Target, a putative iron-responsive transcriptional regulator from Pseudoramibacter alactolyticus: MLITRKTDYAIRLLRGIADGGKKKIPVLAENEQVPRPFAYKITKKLQQAGIVAVGRGAAGGTSLNRPLAAFTLLDLLRALDDYPTVTACTRAPYHCDWCEHHRMACCAHQHMSQIQRRLEAELAAHTLQAVIFDPPDHDDPPMRVPAPREAP

Starting binder, a 92-residue minibinder: GISAEELAARLRELAAGTDDPERKEEYLSVVRAVNGEAPDWTREDYDELIALQREDLAAVREMGEGDEEDVQMAENHAAAVRILERRRREVQ

In silico complex, binder last:
């Protein structure tokens, strides 16, 4: 699967702090319906990638280091080790026993490498702000959403 | 299952690697309890911690993706449940 449960949970957590607020991880996890162990695991990965900061003082808590528009879907996938590869031969470092044995450049590798670069460019074209809050410009039908309840 | 000594070493390492003070204290509380270093704890204190470990274990087993970290989390939580239940039985 290209987009995993980790990515869905990360998007939920990031949505919960998008207002720039600092939130305790257990509270954030409950509000965003992310299981506690995965909220901690994912927040750690986001911290290591520089997407969030985790407070060291008595208060604790998680907040964004920069606005969501500063990060891309590719950045998120790399932070989570969810970085998709088209095939094993497109991972670095590249080594192919067949190519070495036959002393040949591999046309399949060249095509898959081009596909990999295009995939990365597409993922990098979507900011986390857009992924979480902005509908796409396509003519895809919008998701049907129940009307929100009106406050008195 | 891993021993109380091995679990404690793993949890101390996890505590050292986390900046979140509540998460760090949670790890260290389990360390003290599994080592028998929580003499003031009641059976209810152990029950509360055991329930948390079981809930986290169930979440990891049901929702985990099977990577090395998920496997270790499951091992740690399962060992914590087993060892804490033993310590709970020792409370007067």
């Amino acid at each position: 699967m290209l987009i995993t449960r980790k990515t869905d949970y990360a998007i939920r957590l990031l949505r919960g702090i998008a207002d720039g607020g600092k939130k305790k991880i257990p509270v954030l996890a409950e509000n965003e319906q992310v299981p506690r162990p995965f909220a901690y695991k994912i927040t750690k990965k986001l911290q290591q990638a520089g997407i969030v900061a985790v407070g060291r003082g008595a208060a604790g808590g998680t907040s964004l280091n920069r606005p969501l528009a500063a990060f891309t879907l590719l950045d998120l996938l790399r932070a989570l080790d969810d970085y998709p590869t088209v095939t094993a031969c497109t991972r670095a470092p590249y080594h192919c026993d067949w190519c070495e044995h036959h002393r040949m450049a591999c046309c399949a590798h060249q095509h898959m490498s081009q596909i990999q670069r295009r995939l990365e460019a597409e993922l990098a074209a979507h900011t986390l702000q857009a992924v979480i809050f902005d509908p796409p410009d396509h003519d895809d039908p919008p998701m049907r959403v129940p009307a929100p309840r009106e406050a008195p | 299952g891993i021993s109380a000594e091995e679990l404690a070493a793993r949890l101390r390492e996890l505590a050292a690697g986390t900046d979140d003070p509540e998460r760090k204290e949670e790890y260290l509380s389990v360390v003290r309890a599994v080592n028998g270093e929580a003499p003031d704890w009641t059976r209810e204190d152990y029950d509360e911690l055991i329930a948390l470990q079981r809930e986290d274990l169930a979440a990891v087993r049901e929702m985990g993706e099977g990577d090395e970290e998920d496997v270790q989390m499951a091992e740690n939580h399962a060992a914590a449940v087993r060892i804490l239940e033993r310590r709970r039985r020792e409370v007067q």

The site was mostly helical and strongly basic. The target's Arg5, Lys6, Lys24, Arg36, Lys41 and Arg56 surrounded a less polar patch formed by its Pro37, Phe38 and Tyr40. None of these binders was made or tested, so all structures and binding effects are predictions.

## Design 1: positions 62 and 65

This design combined p.Glu62Asp and p.Glu65Asp. Binder Glu62 had only grazed the target's Arg5, while Glu65 formed a salt bridge from a loop to the target's Lys6. Predicted affinity worsened sharply, and no reliable binding mode emerged. Both mutations kept the charge but shortened the side chain, so reach may have mattered.

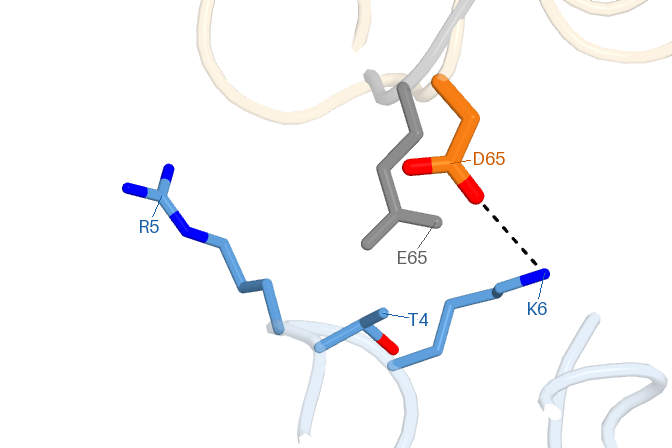
Close-up of p.Glu65Asp by target Thr4, Arg5 and Lys6, with the old side chain gray, the new one orange and target residues blue. Here and below, any dashes link polar atoms that lie close in one sampled model; the text goes by what most predictions agree on, which may be fewer bonds.

## Design 2: positions 69 and 70

In helix 4, p.Glu69Lys and p.Asp70Glu replaced residues that had, respectively, rested against and ion-paired with the target's Lys41. Introduced into the starting binder, they produced no net change in predicted binding and were not kept. The binder sat differently, with Glu70 engaging the target's Arg36 and Tyr40, and Lys69 near that same arginine. The new contacts perhaps offset the lost ones.

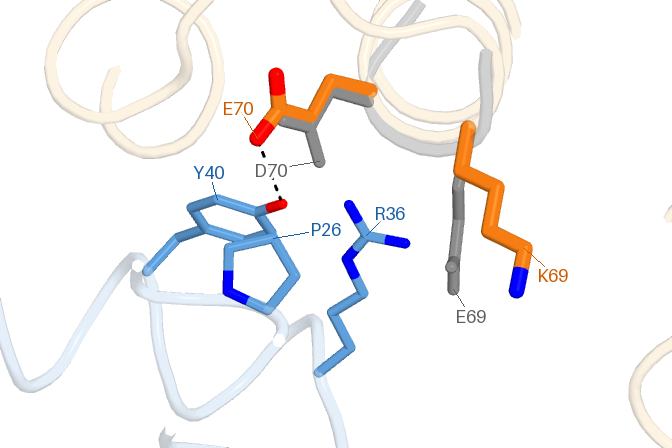
p.Glu69Lys and p.Asp70Glu by target Pro26, Arg36 and Tyr40, with the old binder overlaid on the new pose.

## Design 3: position 60

Binder Val60 lay against the target's Pro37. Placed in the starting binder, p.Val60Pro shifted predicted binding unfavorably, leaving the pose uncertain. Proline lacks a backbone NH and probably disturbed helix 3 at this contact.

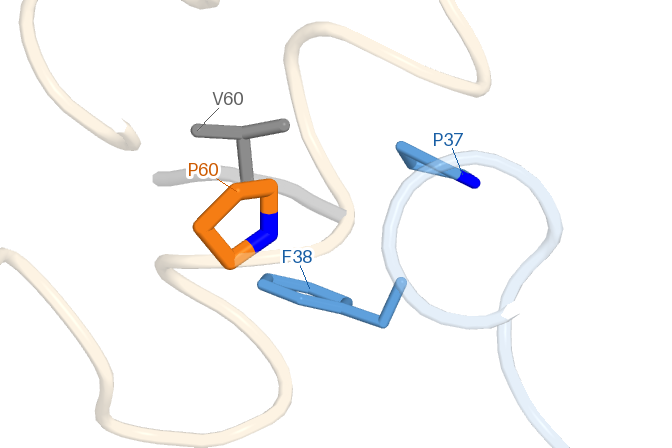
p.Val60Pro by target Pro37 and Phe38, overlaid on the earlier pose.

## Design 4: position 67

The mutation p.Asp67Leu replaced a loop residue that salt-bridged the target's Lys41. I'd call it a heavy loser for predicted binding. The model found no convincing complex, plausibly because leucine offered the lysine no countercharge.

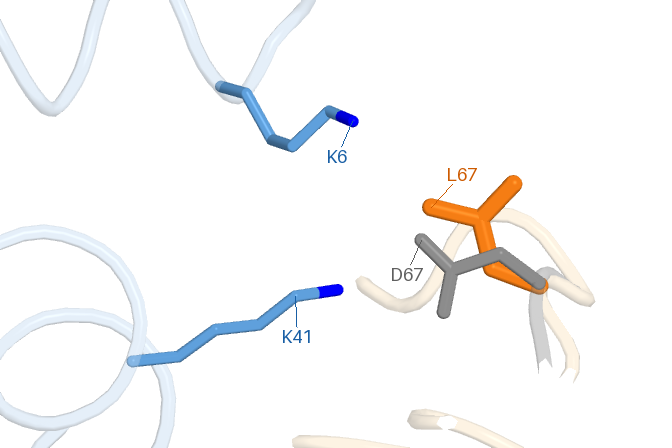
p.Asp67Leu by target Lys6 and Lys41, overlaid on the earlier pose.

## Design 5: positions 62 and 69

Here p.Glu62Ala accompanied p.Glu69Lys. The glutamates had brushed the target's Arg5 and leaned on its Lys41, respectively. Against the starting binder, predicted binding was judged far worse, with no dependable pose. Making the binder less negative may have suited this basic surface poorly, although Lys69 had been tolerated in design 2's different arrangement.

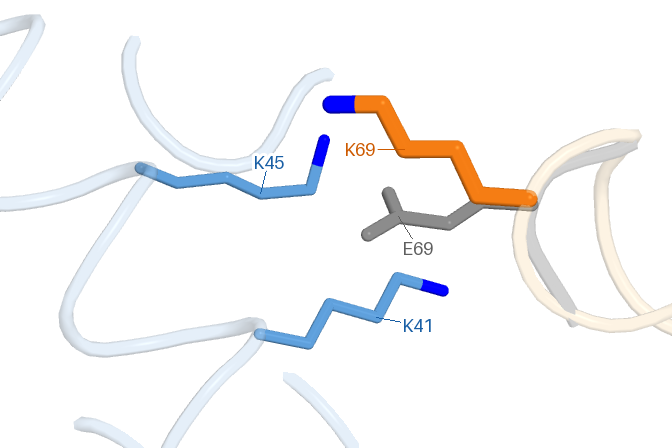
p.Glu69Lys by target Lys41 and Lys45, overlaid on the earlier pose.

## Design 6: positions 20 and 56

Next came p.Asp20Arg and p.Asp56Tyr. Binder Asp20 had skimmed the target's Ile25, Tyr40, Val54 and Gly55, while Asp56 ion-paired with the target's Arg36 and touched its Pro37. Predicted affinity fell steeply, and the binder could not be placed reliably. The lost salt bridge, added positive charge or extra bulk could each have contributed.

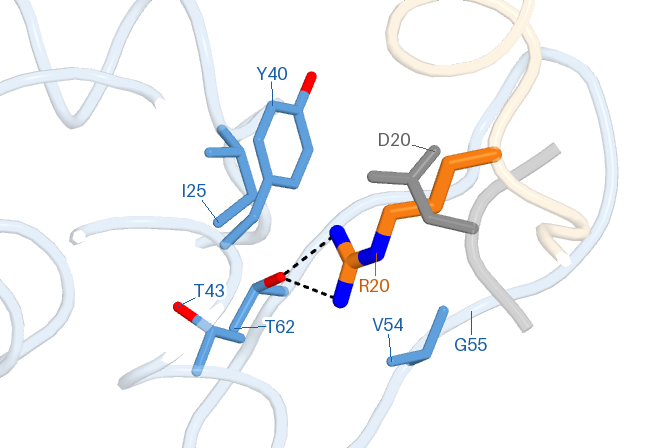
p.Asp20Arg among target Ile25, Tyr40, Val54 and Gly55.

## Design 7: positions 20 and 60

This design paired p.Asp20Ser, at the light contact around the target's Ile25, with p.Val60Trp, where valine met the target's Pro37. Together they produced a large loss in predicted binding and no trustworthy pose. Tryptophan may have been too big for the space, but the loss of Asp20 could also have mattered.

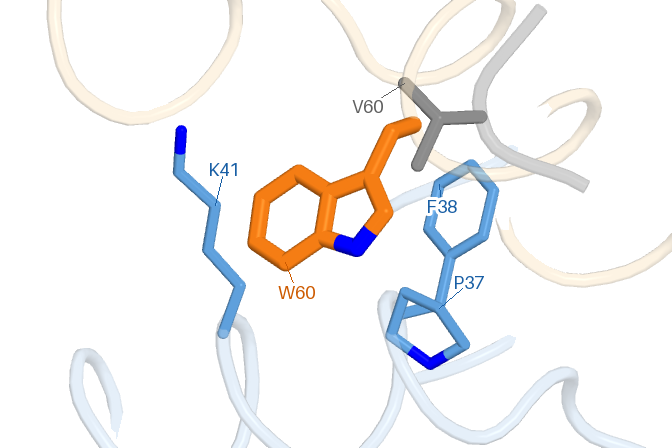
p.Val60Trp by target Pro37, Phe38 and Lys41.

## Design 8: position 63

Binder Met63, in helix 3, nestled against the target's Arg5 and Phe38. Placed in the starting binder, p.Met63Glu shifted predicted binding very favorably, giving the best design so far. Glu63 kept both contacts and added a salt bridge to the target's Arg5 and a hydrogen bond to its Tyr9. Glutamate apparently preserved methionine's packing while satisfying polar neighbors.

Elsewhere, binder Asp20 settled against target Ile25, and binder Glu69 paired with target Lys45. Binder Glu22 stopped packing against target Lys24 but kept their salt bridge.

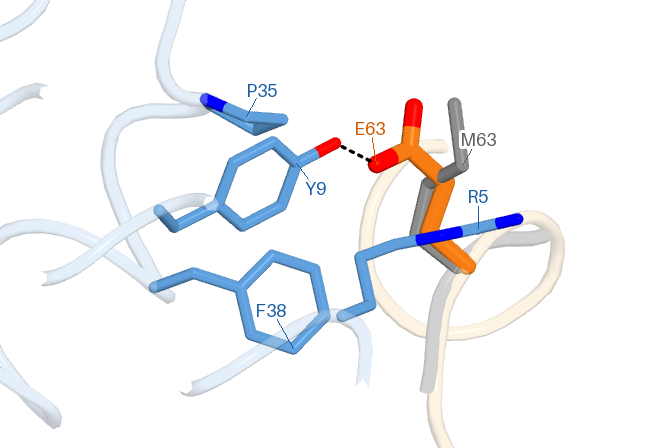
p.Met63Glu among target Arg5, Tyr9, Pro35 and Phe38.

## Design 9: position 22

On the Glu63 binder, p.Glu22Leu replaced the helix 2 residue paired with the target's Lys24. I'd call it a loser for predicted binding. Leucine touched the lysine but could not complement its charge, the likely cost. Binder Leu52 and Glu69 also lost hold of target Arg36 and Lys45, respectively.

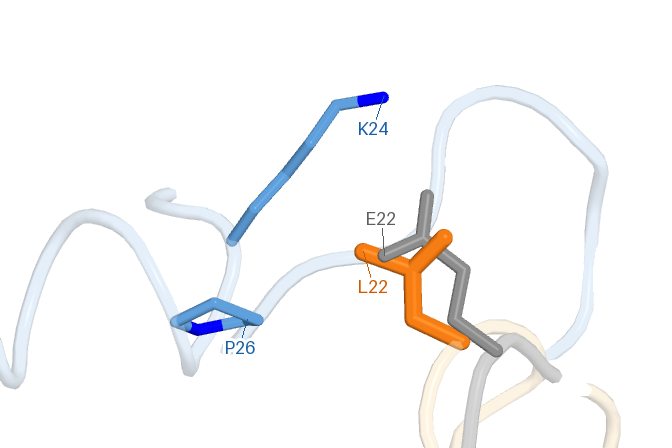
p.Glu22Leu by target Lys24 and Pro26.

## Design 10: positions 23 and 70

This design carried p.Arg23Gly and p.Asp70His. Binder Arg23 had lain against the target's Tyr40, close to the like charge of its Arg36, and Asp70 had bridged to the target's Lys41. Compared with the best design so far, predicted binding was far worse, without a settled pose. Glycine probably gave up packing and helix stability, and histidine an ion pair.

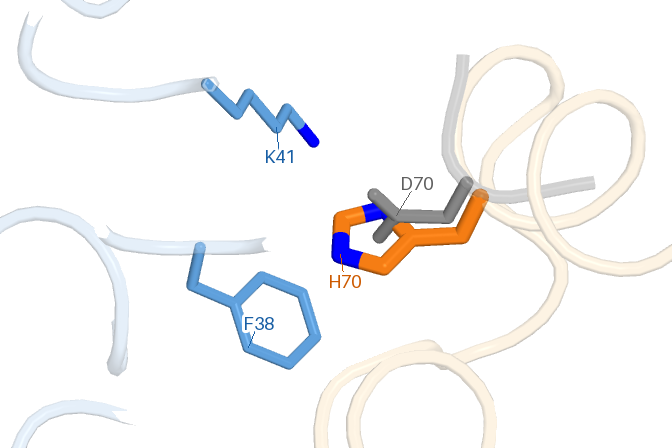
p.Asp70His by target Phe38 and Lys41, overlaid on the earlier pose.

## Design 11: positions 23 and 52

The mutations p.Arg23Phe and p.Leu52Tyr replaced residues that contacted the target's Tyr40 and Arg36, respectively. Predicted affinity worsened greatly. Phe23 met the target's Ile25, Pro26 and Tyr40, and binder Leu14 and Thr18 also reached that tyrosine. However, Tyr52 found no lasting partner, and contacts with the target's Lys6, Lys45 and Gly60 were lost, suggesting gains in one place came at the expense of others.

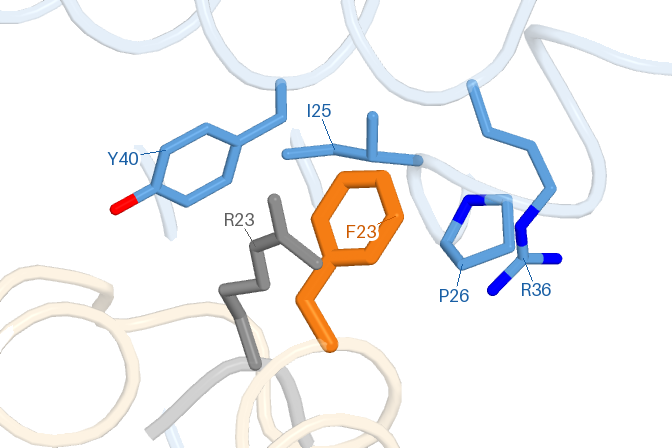
p.Arg23Phe among target Ile25, Pro26, Arg36 and Tyr40.

## Design 12: position 23

Here p.Arg23Phe alone replaced the arginine beside the target's Tyr40 and Arg36. Introduced into the best design so far, it produced a loss in predicted binding. The same contacts formed around target Tyr40, but salt bridges to the target's Lys24 and Lys45 disappeared, as did binder Leu52's contact with target Arg36. Accommodating the ring may have cost more than relieving the repulsion gained. The milder loss suggested that Tyr52 had added to design 11's penalty.

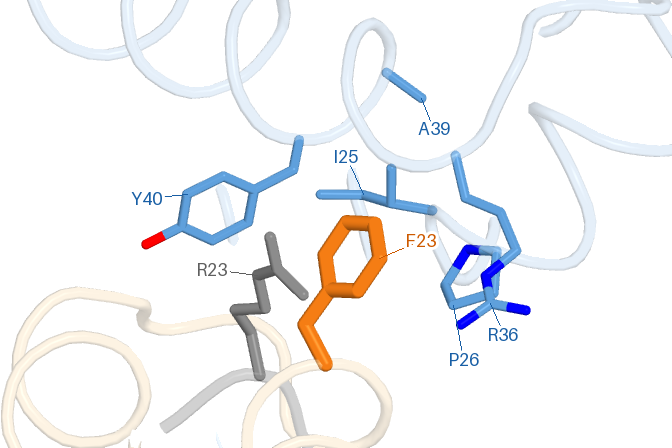
p.Arg23Phe by target Ile25, Pro26, Arg36, Ala39 and Tyr40.

## Design 13: positions 22 and 46

This design joined p.Glu22Asp, at the salt bridge to the target's Lys24, with p.Tyr46Trp, at a helix 3 position without stable target contact. The pair shifted predicted binding favorably, and both were carried forward. Asp22 kept the bridge, which Leu22 had not, and Trp46 stayed off the interface. The contacts did not explain the gain or show which mutation supplied it.

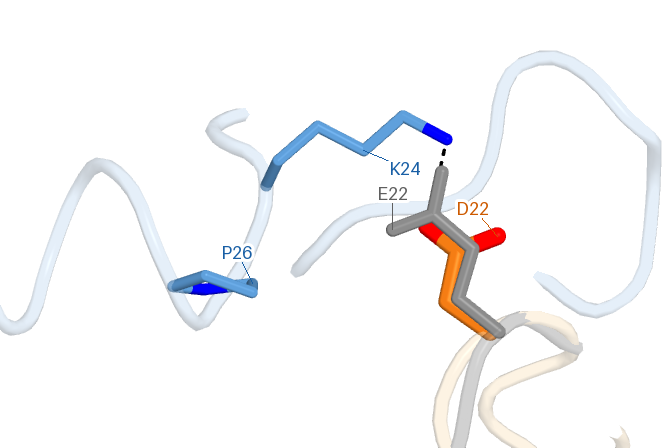
p.Glu22Asp by target Lys24 and Pro26.

## Design 14: positions 55 and 62

In helix 3, p.Glu55Arg replaced a residue with no regular target partner, and p.Glu62Arg one that just reached the target's Arg5. I'd call the pair a winner for predicted binding, and it became the best design so far. Yet Arg55 sat near the target's positive Arg36, Arg62 made no persistent contact, and a bridge between binder Asp67 and target Lys6 was lost. These contacts left the improvement unexplained.

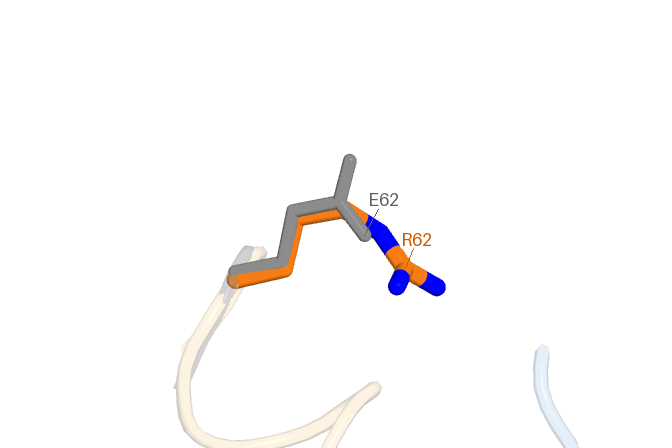
p.Glu62Arg, with no target residue close enough to draw.

## Design 15: positions 63 and 69

Next were p.Glu63Asp and p.Glu69Arg. Binder Glu63 had engaged the target's Arg5, Tyr9 and Phe38, and Glu69 its Lys41 and Lys45. Against the best design so far, predicted binding was judged far worse, and no credible pose remained. Aspartate may have been too short, arginine may have repelled the lysines, or both.

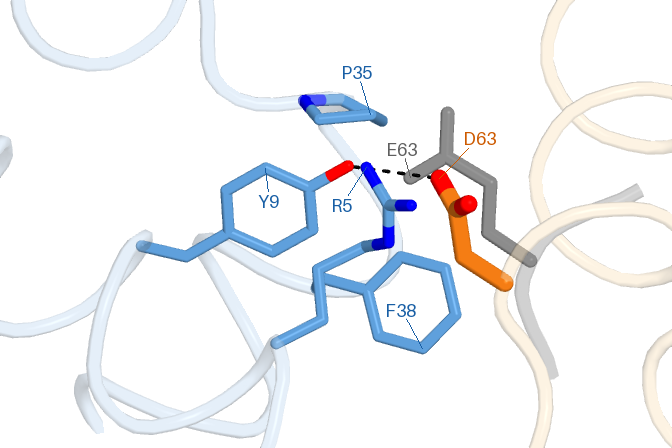
p.Glu63Asp among target Arg5, Tyr9, Pro35 and Phe38.

## Design 16: positions 41 and 58

This design made p.Trp41Phe in a binder loop and p.Ala58Glu in helix 3, where neither residue had consistently touched the target. Predicted affinity was maintained, and the pair was not kept. The replacements also stayed off the interface, which probably explained the indifference.

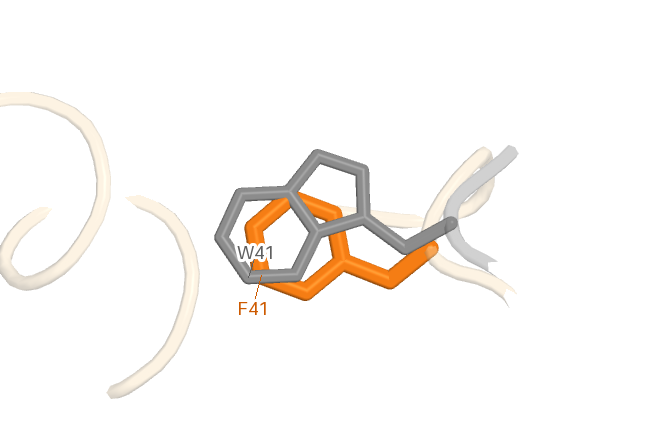
p.Trp41Phe, with no target residue close enough to draw.

## What the predictions favored

Design 14 was best overall, with a confidently modelled interface and far better predicted binding than the start. It carried p.Glu22Asp, p.Tyr46Trp, p.Glu55Arg, p.Glu62Arg and p.Met63Glu.

Final binder: GISAEELAARLRELAAGTDDPDRKEEYLSVVRAVNGEAPDWTREDWDELIALQRRDLAAVRREGEGDEEDVQMAENHAAAVRILERRRREVQ

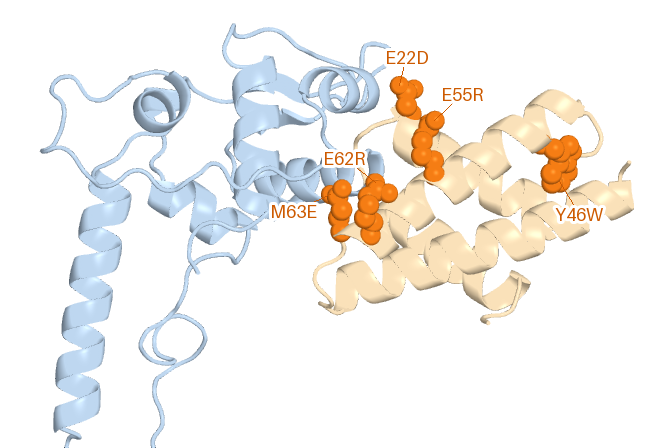
The final complex, with the target pale blue, the binder pale orange and side chains changed from the start as orange spheres.

The predictions favored acidic side chains placed against the target's basic ones. The clearest case was binder Glu63, which reached target Arg5, Tyr9 and Phe38. Binder Asp67 and an acid at 22 were also favored, facing target Lys41 and Lys24, respectively.

Other pairings persisted but were never tested singly: binder Asp19 with target Arg56, binder Glu26 and Asp56 with target Arg36, binder Glu65 with target Lys6, binder Glu69 with target Lys45, and binder Asp70 with target Lys41. Compact Ala59 and Val60 on the binder covered target Pro37, while binder Leu52 met target Arg36 and binder Arg23 met target Tyr40.

The predictions argued against hydrophobic replacements for salt-bridging acids, proline at 60 and phenylalanine at 23. Less certainly, they disfavored large rings at 52, 56 or 60 and shorter acids at 63 or 65. Overall charge was an incomplete guide, since arginines at 55 and 62 were accepted together. The acids worth keeping were those with a target partner.